# A helical minibinder for an actinomycete LysR-type domain

Target, an HTH lysR-type domain-containing protein from Actinomycetes: MDVTLLSAFVRVSEIGSISEAAPVLGYSQPGLSQRIQSLERRLGCRLFERGPQGVQLTDTGAAVLPYARILLTVADELAATARRPVG

Starting binder, 91 residues: DKKDKYKAAIKLYQDVYKDLFERLKDARKTRKIEGKEDIKAFKKVAKRLLKATDVFIPIMKETGFDTDPPEELREELMEILEELEEELEEQ

Structure prediction before any mutation:
């Protein structure tokens, strides 16, 4: 699993803009866009659609989002627990 | 349609749950647990993965996905939680 794909999806949905989300996540705009496209290919569906004011969730994206948040919470807490140094 | 939306969510879960579980097991194995707070942190993560799995099992059943893998994961997580509870009592 690539947690960065999960983070990209959730953050872009919250911000509504790839250009604004990219620096928050530490990516270039093309890099973030490629991560979103990669996730959409893996799921076989579009999660976002473009509009004159940025991006917004498709109906499928809106339905998937709460499940993505659940999984991201597990991944984030696991990473925090796993990275605590010994000693 | 509703089934298509569930399928996307299920694919997301299927991509990640084995990796999350393996990372949990690896972290327990390689990290020296130092007292009650470490045990509680691992219990918390294991409980969250269990809850996530319990969210996905019913929608997998409704959409015809094989639930044996997440059911097996659920049982393994319950065993890990039991082990962590025993360790907590030893502290």
């Amino acid at each position: 699993m690539d947690v960065t794909l999960l983070s990209a999806f959730v953050r872009v949905s919250e911000i509504g803009s790839i250009s604004e989300a990219a620096p928050v996540l530490g990516y270039s705009q093309p890099g973030l866009s490629q991560r979103i496209q990669s996730l959409e290919r893996r799921l076989g569906c579009r999660l976002f659609e473009r509009g004159p004011q940025g991006v917004q969730l498709t109906d499928t994206g809106a339905a998937v989002l709460p499940y993505a948040r659940i999984l991201l919470t597990v991944a984030d807490e696991l990473a925090a627990t796993a990275r605590r140094p010994v000693g | 349609d509703k089934k298509d939306k569930y399928k996307a969510a299920i694919k997301l879960y299927q991509d990640v749950y084995k990796d999350l579980f393996e990372r949990l097991k690896d972290a327990r194995k390689t990290r020296k647990i130092e007292g009650k707070e470490d045990i509680k942190a691992f219990k918390k993560v294991a409980k969250r993965l269990l809850k996530a799995t319990d969210v996905f099992i019913p929608i997998m059943k409704e959409t015809g996905f094989d639930t044996d893998p997440p059911e097996e994961l659920r049982e393994e997580l319950m065993e890990i939680l039991e082990e962590l509870e025993e360790e907590l009592e030893e502290q």

The site runs along a target helix from Asp59 to Ala82 and into the tail around Arg84. Beside that helix lie the target's Met1, Leu6, Arg42, Leu43 and Cys45. The binder covers this surface with helix 1, helix 2 and the loop between them.

All structures and outcomes here are computed, and no binding has been tested by experiment. Each mutant is a change to the binder, made on the running best and compared with it.

## Helix 1, the loop and helix 2

D19I leaves the modelled interface about as good as before. Binder position 19 only grazes the target's Met1, whether it holds Asp or Ile, so the hydrophobic side chain seems to find little to bury. Elsewhere, the binder's Arg31 gains a hydrogen bond to the backbone of target Thr81. The mutation is not kept.

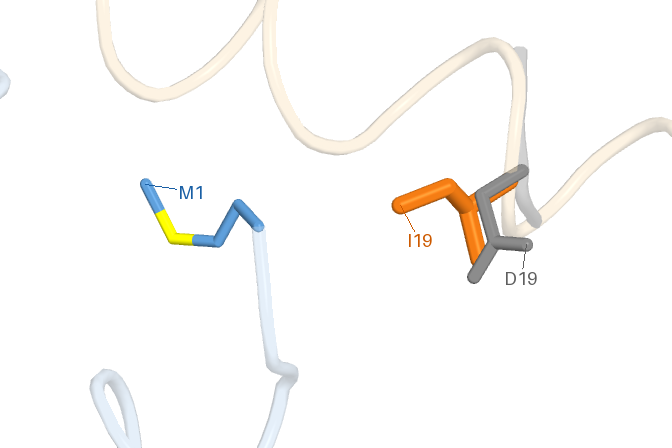
D19I beside target Met1, with the old side chain in gray, the new one in orange and the target in blue. The close-ups each come from a single predicted structure, whose polar contacts are dashed; the discussion ignores those that don't recur across predictions.

K5R is predicted to bind more weakly. The binder's Lys5 lies against target Asp59, Thr60 and Ala63. Arginine forms a salt bridge with Asp59 and still meets Ala63, but gives up Thr60. An exposed charge pair competes with water, and this one may not repay the loss of lysine's fit.

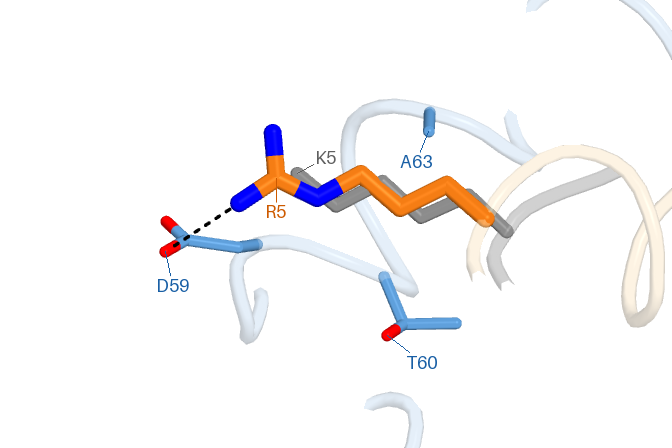
K5R with target Asp59, Thr60 and Ala63.

E34R/F56A scores far below the running best. The binder's Phe56 rests against target Tyr67 and Leu71, whereas alanine hardly reaches Tyr67. Loop position 34 only skims target Val86 with either side chain. Removing a ring from a hydrophobic patch is the likelier cause, although the two mutations are not tested separately.

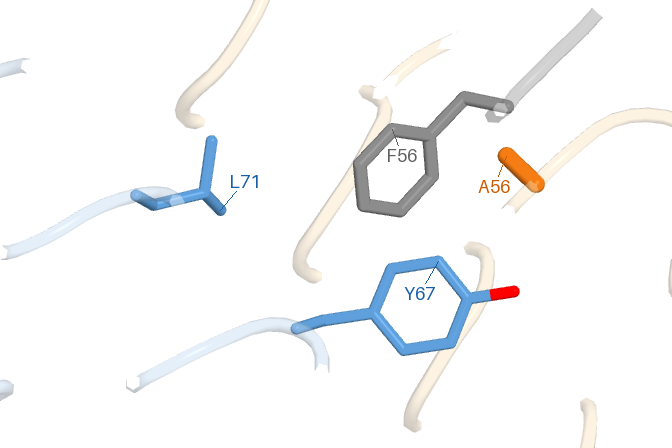
F56A with target Tyr67 and Leu71.

K32V makes no appreciable difference to the prediction and is set aside. The binder's Lys32 brushes target Val86, and valine has no lasting contact, which suggests that this loop side chain contributes little.

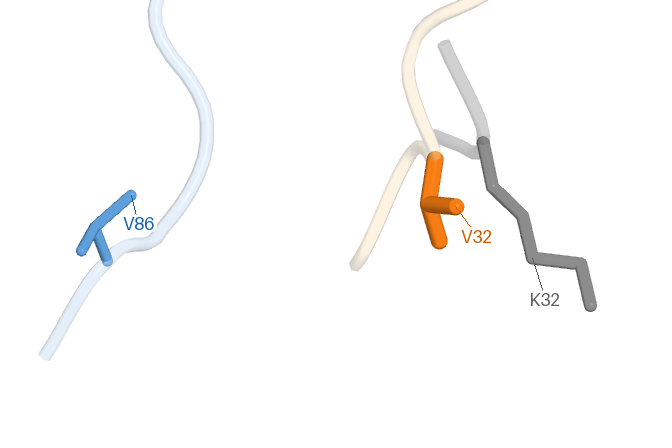
K32V near target Val86.

## The surface around target Leu43 and Leu71

With A8D, the modelled interface deteriorates. The binder's Ala8 sits just within reach of target Leu43, Cys45, Thr60 and Val64. Aspartate makes firmer contact with Cys45 and Thr60, but brings a charge into a largely nonpolar recess with no positive partner. The cost of stripping water from it probably outweighs the closer fit. Binder Lys5 also loses touch with target Asp59.

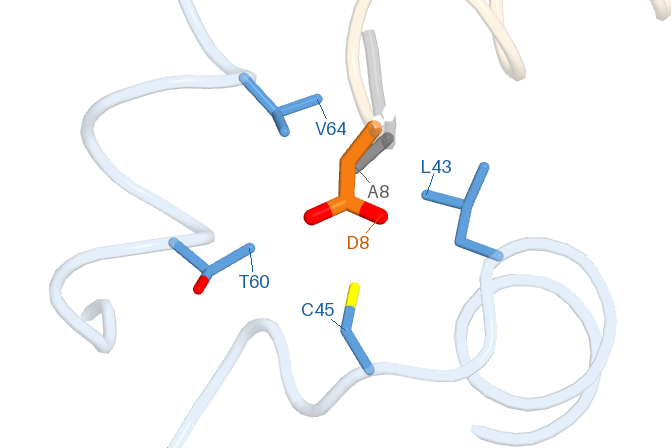
A8D among target Leu43, Cys45, Thr60 and Val64.

V16W/A52W scores below the running best. The binder's Trp16 keeps valine's contacts with target Met1 and Leu71 and adds Asp2, Val3 and Leu6. Trp52 presses against target Ile70 and Leu71, which alanine only approaches. However, binder Val55 and Ile59 come away from target Tyr67, and Phe56 from Leu71. One or both bulky rings may be propping helix 2 off the surface.

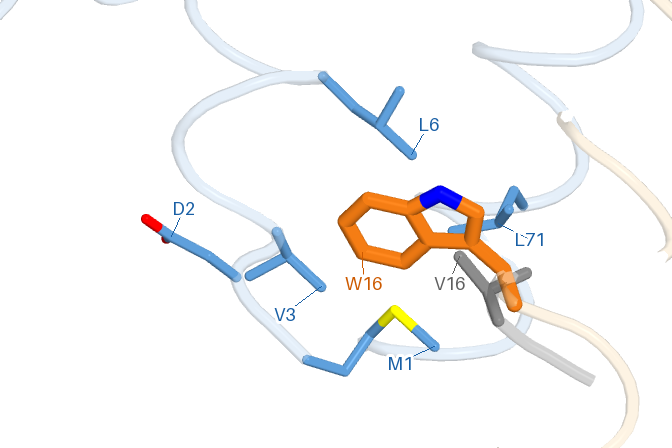
V16W with target Met1, Asp2, Val3, Leu6 and Leu71.

Y13Q is predicted to bind much more weakly. The binder's Tyr13 lies on target Leu71, which glutamine scarcely reaches, and binder Phe56 loses the same leucine. A new salt bridge from binder Glu34 to target Arg84 does not compensate. The tyrosine ring appears both to cover Leu71 and to support the neighbouring hydrophobic cluster, something a flexible polar side chain would do poorly.

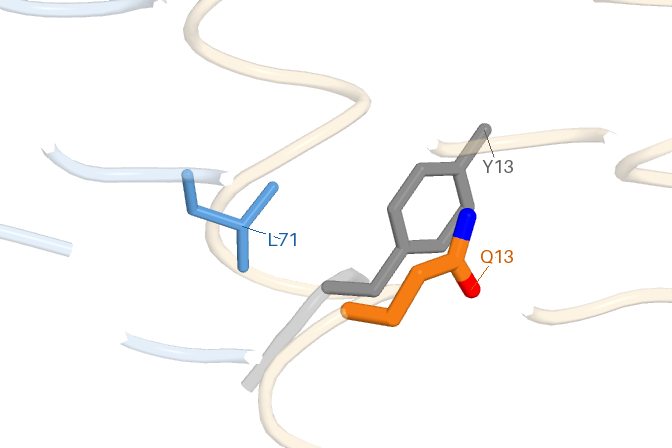
Y13Q beside target Leu71.

## The target's tail and the middle of helix 1

With R31W/D38W, the modelled interface improves, and this mutant becomes the running best. The binder's Arg31 lies along target Arg84 and hydrogen-bonds to its backbone, while Trp31 settles instead on Thr81 and Ala82. Replacing binder Asp38 removes a salt bridge to Arg84, and Trp38 makes no consistent target contact. Binder Ile33 and Glu37 take over at Arg84, the glutamate with a salt bridge, while Phe42 leaves target Thr81. A broad ring over the small residues at the helix end is a plausible gain, but the result belongs to the pair.

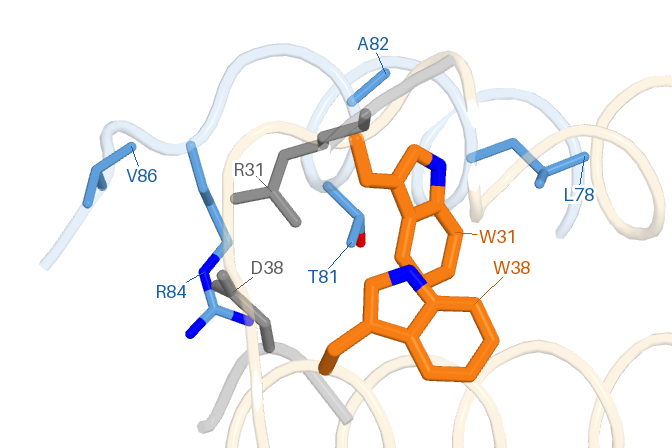
R31W/D38W with target Leu78, Thr81, Ala82, Arg84 and Val86.

L12P falls far below the running best. The binder's Leu12 nestles among target Leu6, Leu43, Val64 and Ala68, and with proline there the complex cannot be modelled reliably. Proline lacks both leucine's reach and the backbone NH that a helix needs, so it probably empties the pocket and distorts helix 1.

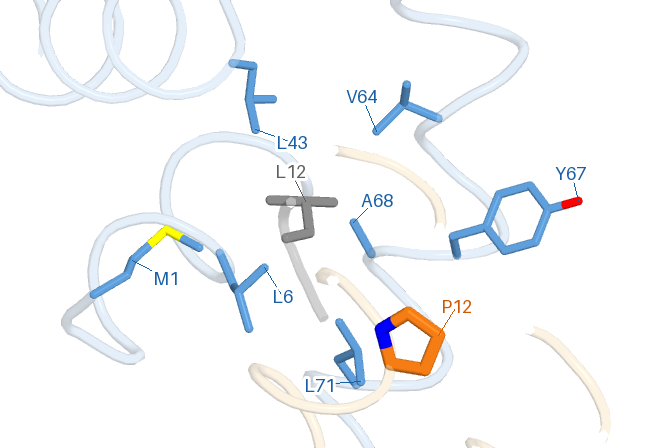
L12P overlaid on the earlier design's pose, with target residues including Leu6, Leu43, Val64 and Ala68.

The modelled interface also deteriorates sharply with L12I/E37F. The binder's Ile12 retains target Leu6 and Leu43 but misses Val64 and Ala68. Phe37 touches target Arg84 without the salt bridge, and binder Ile33 loses that arginine, although Trp38 now meets target Thr81, Arg84 and Pro85. Isoleucine branches nearer the backbone than leucine and may fit the pocket poorly, but either mutation could contribute.

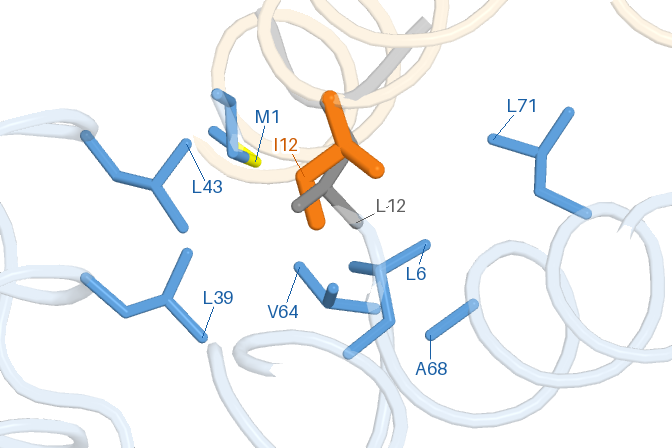
L12I with target residues including Leu6, Leu43, Val64 and Ala68.

R23N/E37D scores level with the running best and is not adopted. Both binder side chains become shorter: Asn23 keeps only a trace of arginine's contact with target Leu78, and Asp37 no longer holds Arg84. The salt bridge from position 37 therefore looks dispensable. By inference, the preceding mutant suffers from Ile12 or from the phenylalanine itself, more than from the missing bridge.

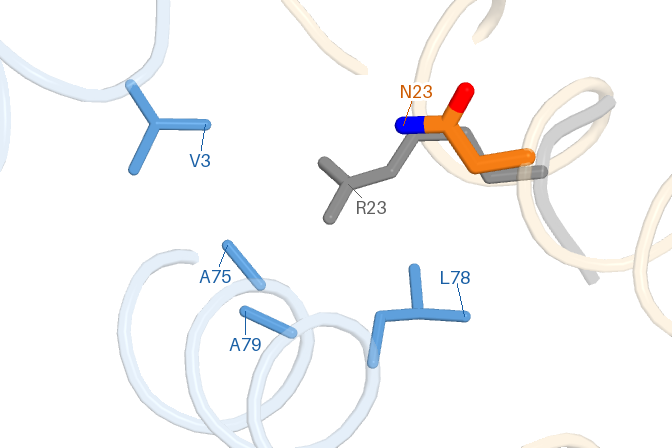
R23N with target Val3, Ala75, Leu78 and Ala79.

A8I is predicted to bind more tightly and is carried forward as the running best. The binder's Ile8 makes full contact with target Leu43, Cys45, Thr60 and Val64, all of which alanine only grazes. Taken with A8D, this suggests that the recess has room for a larger side chain and favors a nonpolar one.

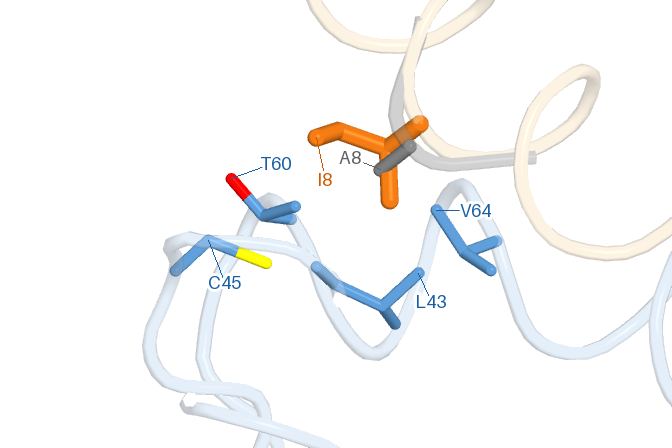
A8I among target Leu43, Cys45, Thr60 and Val64.

## The binder loop and the face of helix 2

G35S scores below the running best. Neither glycine nor serine at this binder loop position keeps contact with the target, so local contacts do not explain the result. Farther away, binder Lys11 loses its hydrogen bond to the backbone of target Leu43, and Leu12 trades target Leu43 and Val64 for Leu71. Glycine may permit a turn that serine strains, altering how the helices sit.

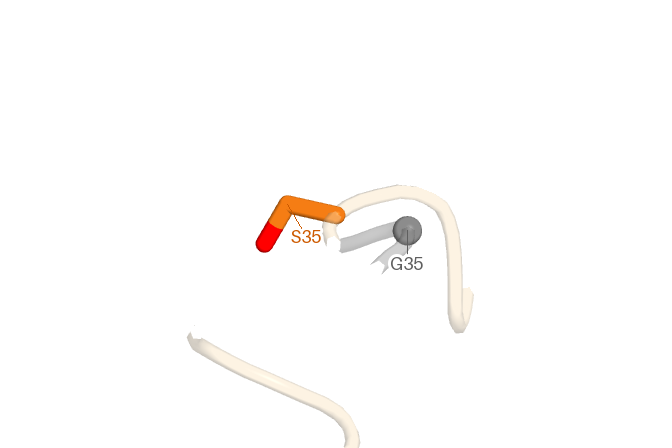
G35S, with no target residue near enough to be drawn.

W31G weakens predicted binding. The binder's Trp31 covers target Thr81 and Ala82, and glycine has no side chain to do so. Binder Trp38 picks up Thr81, but Leu20 loses target Leu78, and the Lys11 hydrogen bond is again missing. This single mutation supports a real contribution from the Trp31 ring, though glycine may also loosen the loop. It does not settle what Trp38 contributes.

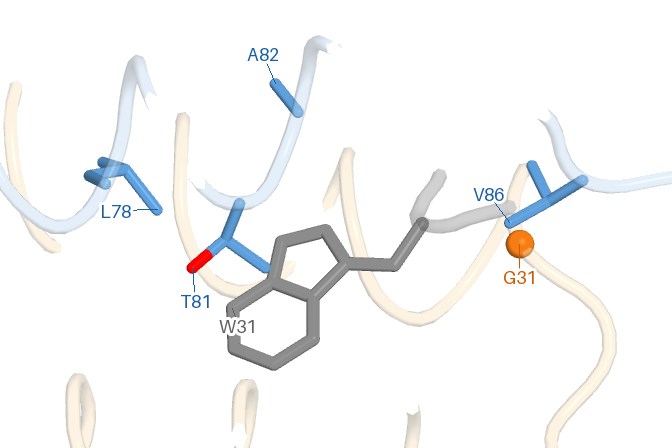
W31G with target Leu78, Thr81, Ala82 and Val86.

The modelled interface deteriorates with V16L/R48N. The binder's Leu16 adds target Met1 to valine's contact with Leu71. Asn48 hydrogen-bonds to target Glu77, but no longer lies along Thr73 and Glu77 as arginine does. Binder Lys11 loses its hydrogen bond, Leu12 leaves target Val64, and Ile33 leaves Arg84. Crowding at 16 and reduced coverage at 48 are both possible causes.

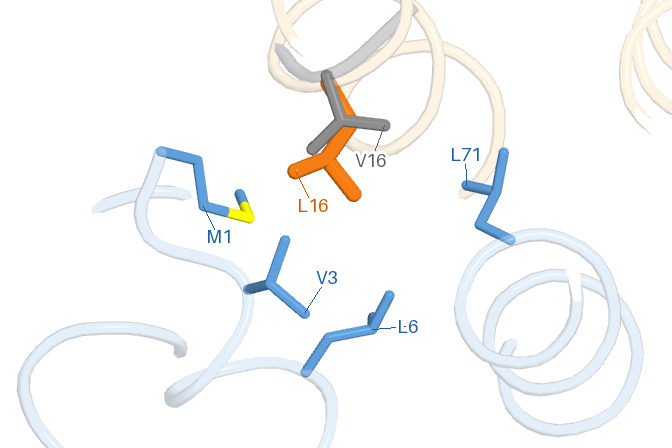
V16L with target Met1, Val3, Leu6 and Leu71.

A41L is predicted to bind more weakly. The binder's Ala41 sits at the fringe of target Thr81 and Arg84. Leucine makes proper contact with Thr81, but Arg84 loses both binder Ile33 and the Glu37 salt bridge. Since losing that bridge is tolerated in R23N/E37D, the likelier problem is that the extra bulk displaces the target's tail more broadly.

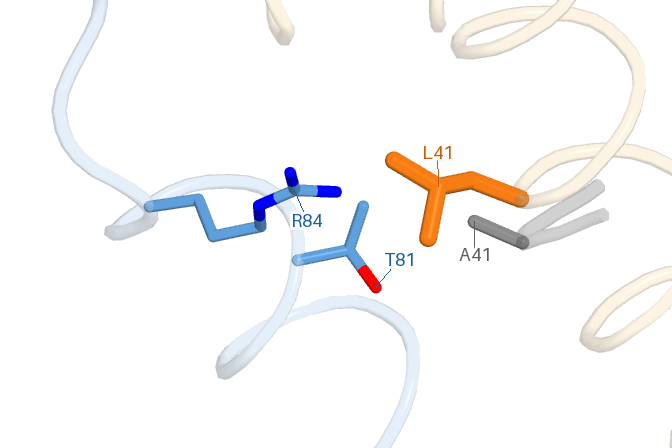
A41L with target Thr81 and Arg84.

R48M scores about the same as the running best, so arginine stays. The binder's Met48 keeps the contacts with target Thr73 and Glu77 and adds Val74, which binder Leu20 loses. A long side chain lying across the target helix seems to be enough here, even without a positive charge.

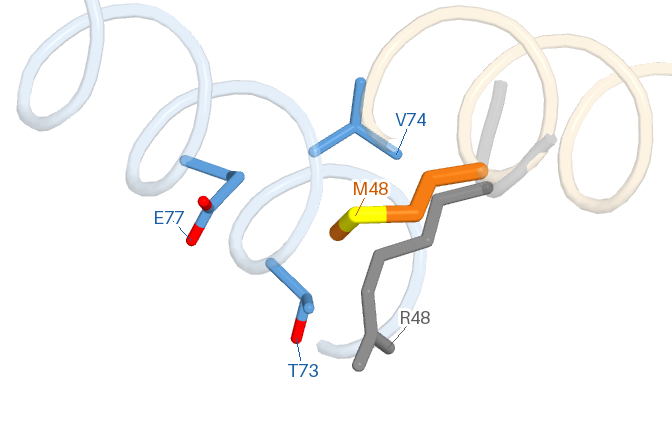
R48M with target Thr73, Val74 and Glu77.

K32R/R48M likewise leaves predicted binding essentially unchanged and is not kept. The binder's Arg32 rests on target Pro85, where lysine only skims the tail, and Met48 again spans Thr73, Val74 and Glu77. Binder Asp15 gains a backbone-to-backbone hydrogen bond with target Met1, while Lys11 loses its bond to Leu43. Set beside R48M alone, the arginine at 32 adds no evident benefit.

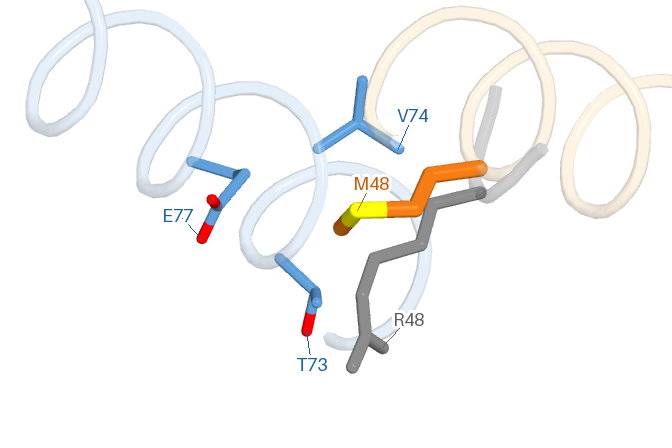
R48M, from K32R/R48M, with target Thr73, Val74 and Glu77.

## The complete interface

The best design overall carries A8I/R31W/D38W. It scores far above the starting binder, and its interface is modelled with confidence.

Final binder: DKKDKYKIAIKLYQDVYKDLFERLKDARKTWKIEGKEWIKAFKKVAKRLLKATDVFIPIMKETGFDTDPPEELREELMEILEELEEELEEQ

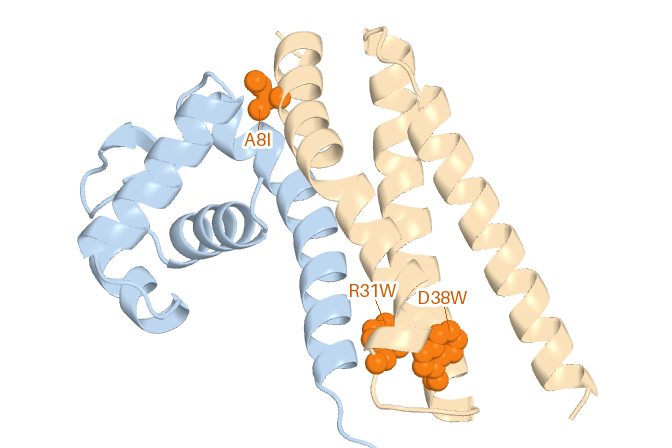
The whole final complex, with the target in pale blue, the binder in pale orange and the side chains that differ from the start as orange spheres.

## What the target favors

The predictions favor a continuous hydrophobic face with closely fitted side chains. On binder helix 1, position 8 favors a nonpolar residue such as isoleucine in the recess formed by target Leu43, Cys45, Thr60 and Val64. Position 12 favors leucine in the adjoining pocket. Aromatic rings at binder 13 and 56 cover target Leu71 and Tyr67, with the evidence clearest for Tyr13. In the loop, Trp31 caps target Thr81 and Ala82. Binder Leu20, Leu24, Val45 and Leu49 fill the stretch around target Val74 and Leu78, although none is tested by mutation.

The edges look more forgiving. Binder positions 19 and 32 accept the replacements tried, 23 and 37 tolerate being shortened together, and 48 works with a long side chain, charged or not. At position 5, lysine is preferred over arginine despite the latter's salt bridge.

The predictions argue against a negative charge at binder position 8, proline at 12, loss of the rings at 13 or 31, and replacing Gly35 with serine. Extra bulk is unfavorable at 41 and suspect at 16 and 52, where it is tried only in double mutants. A new contact is of little predicted value when it comes at the expense of the fit around it.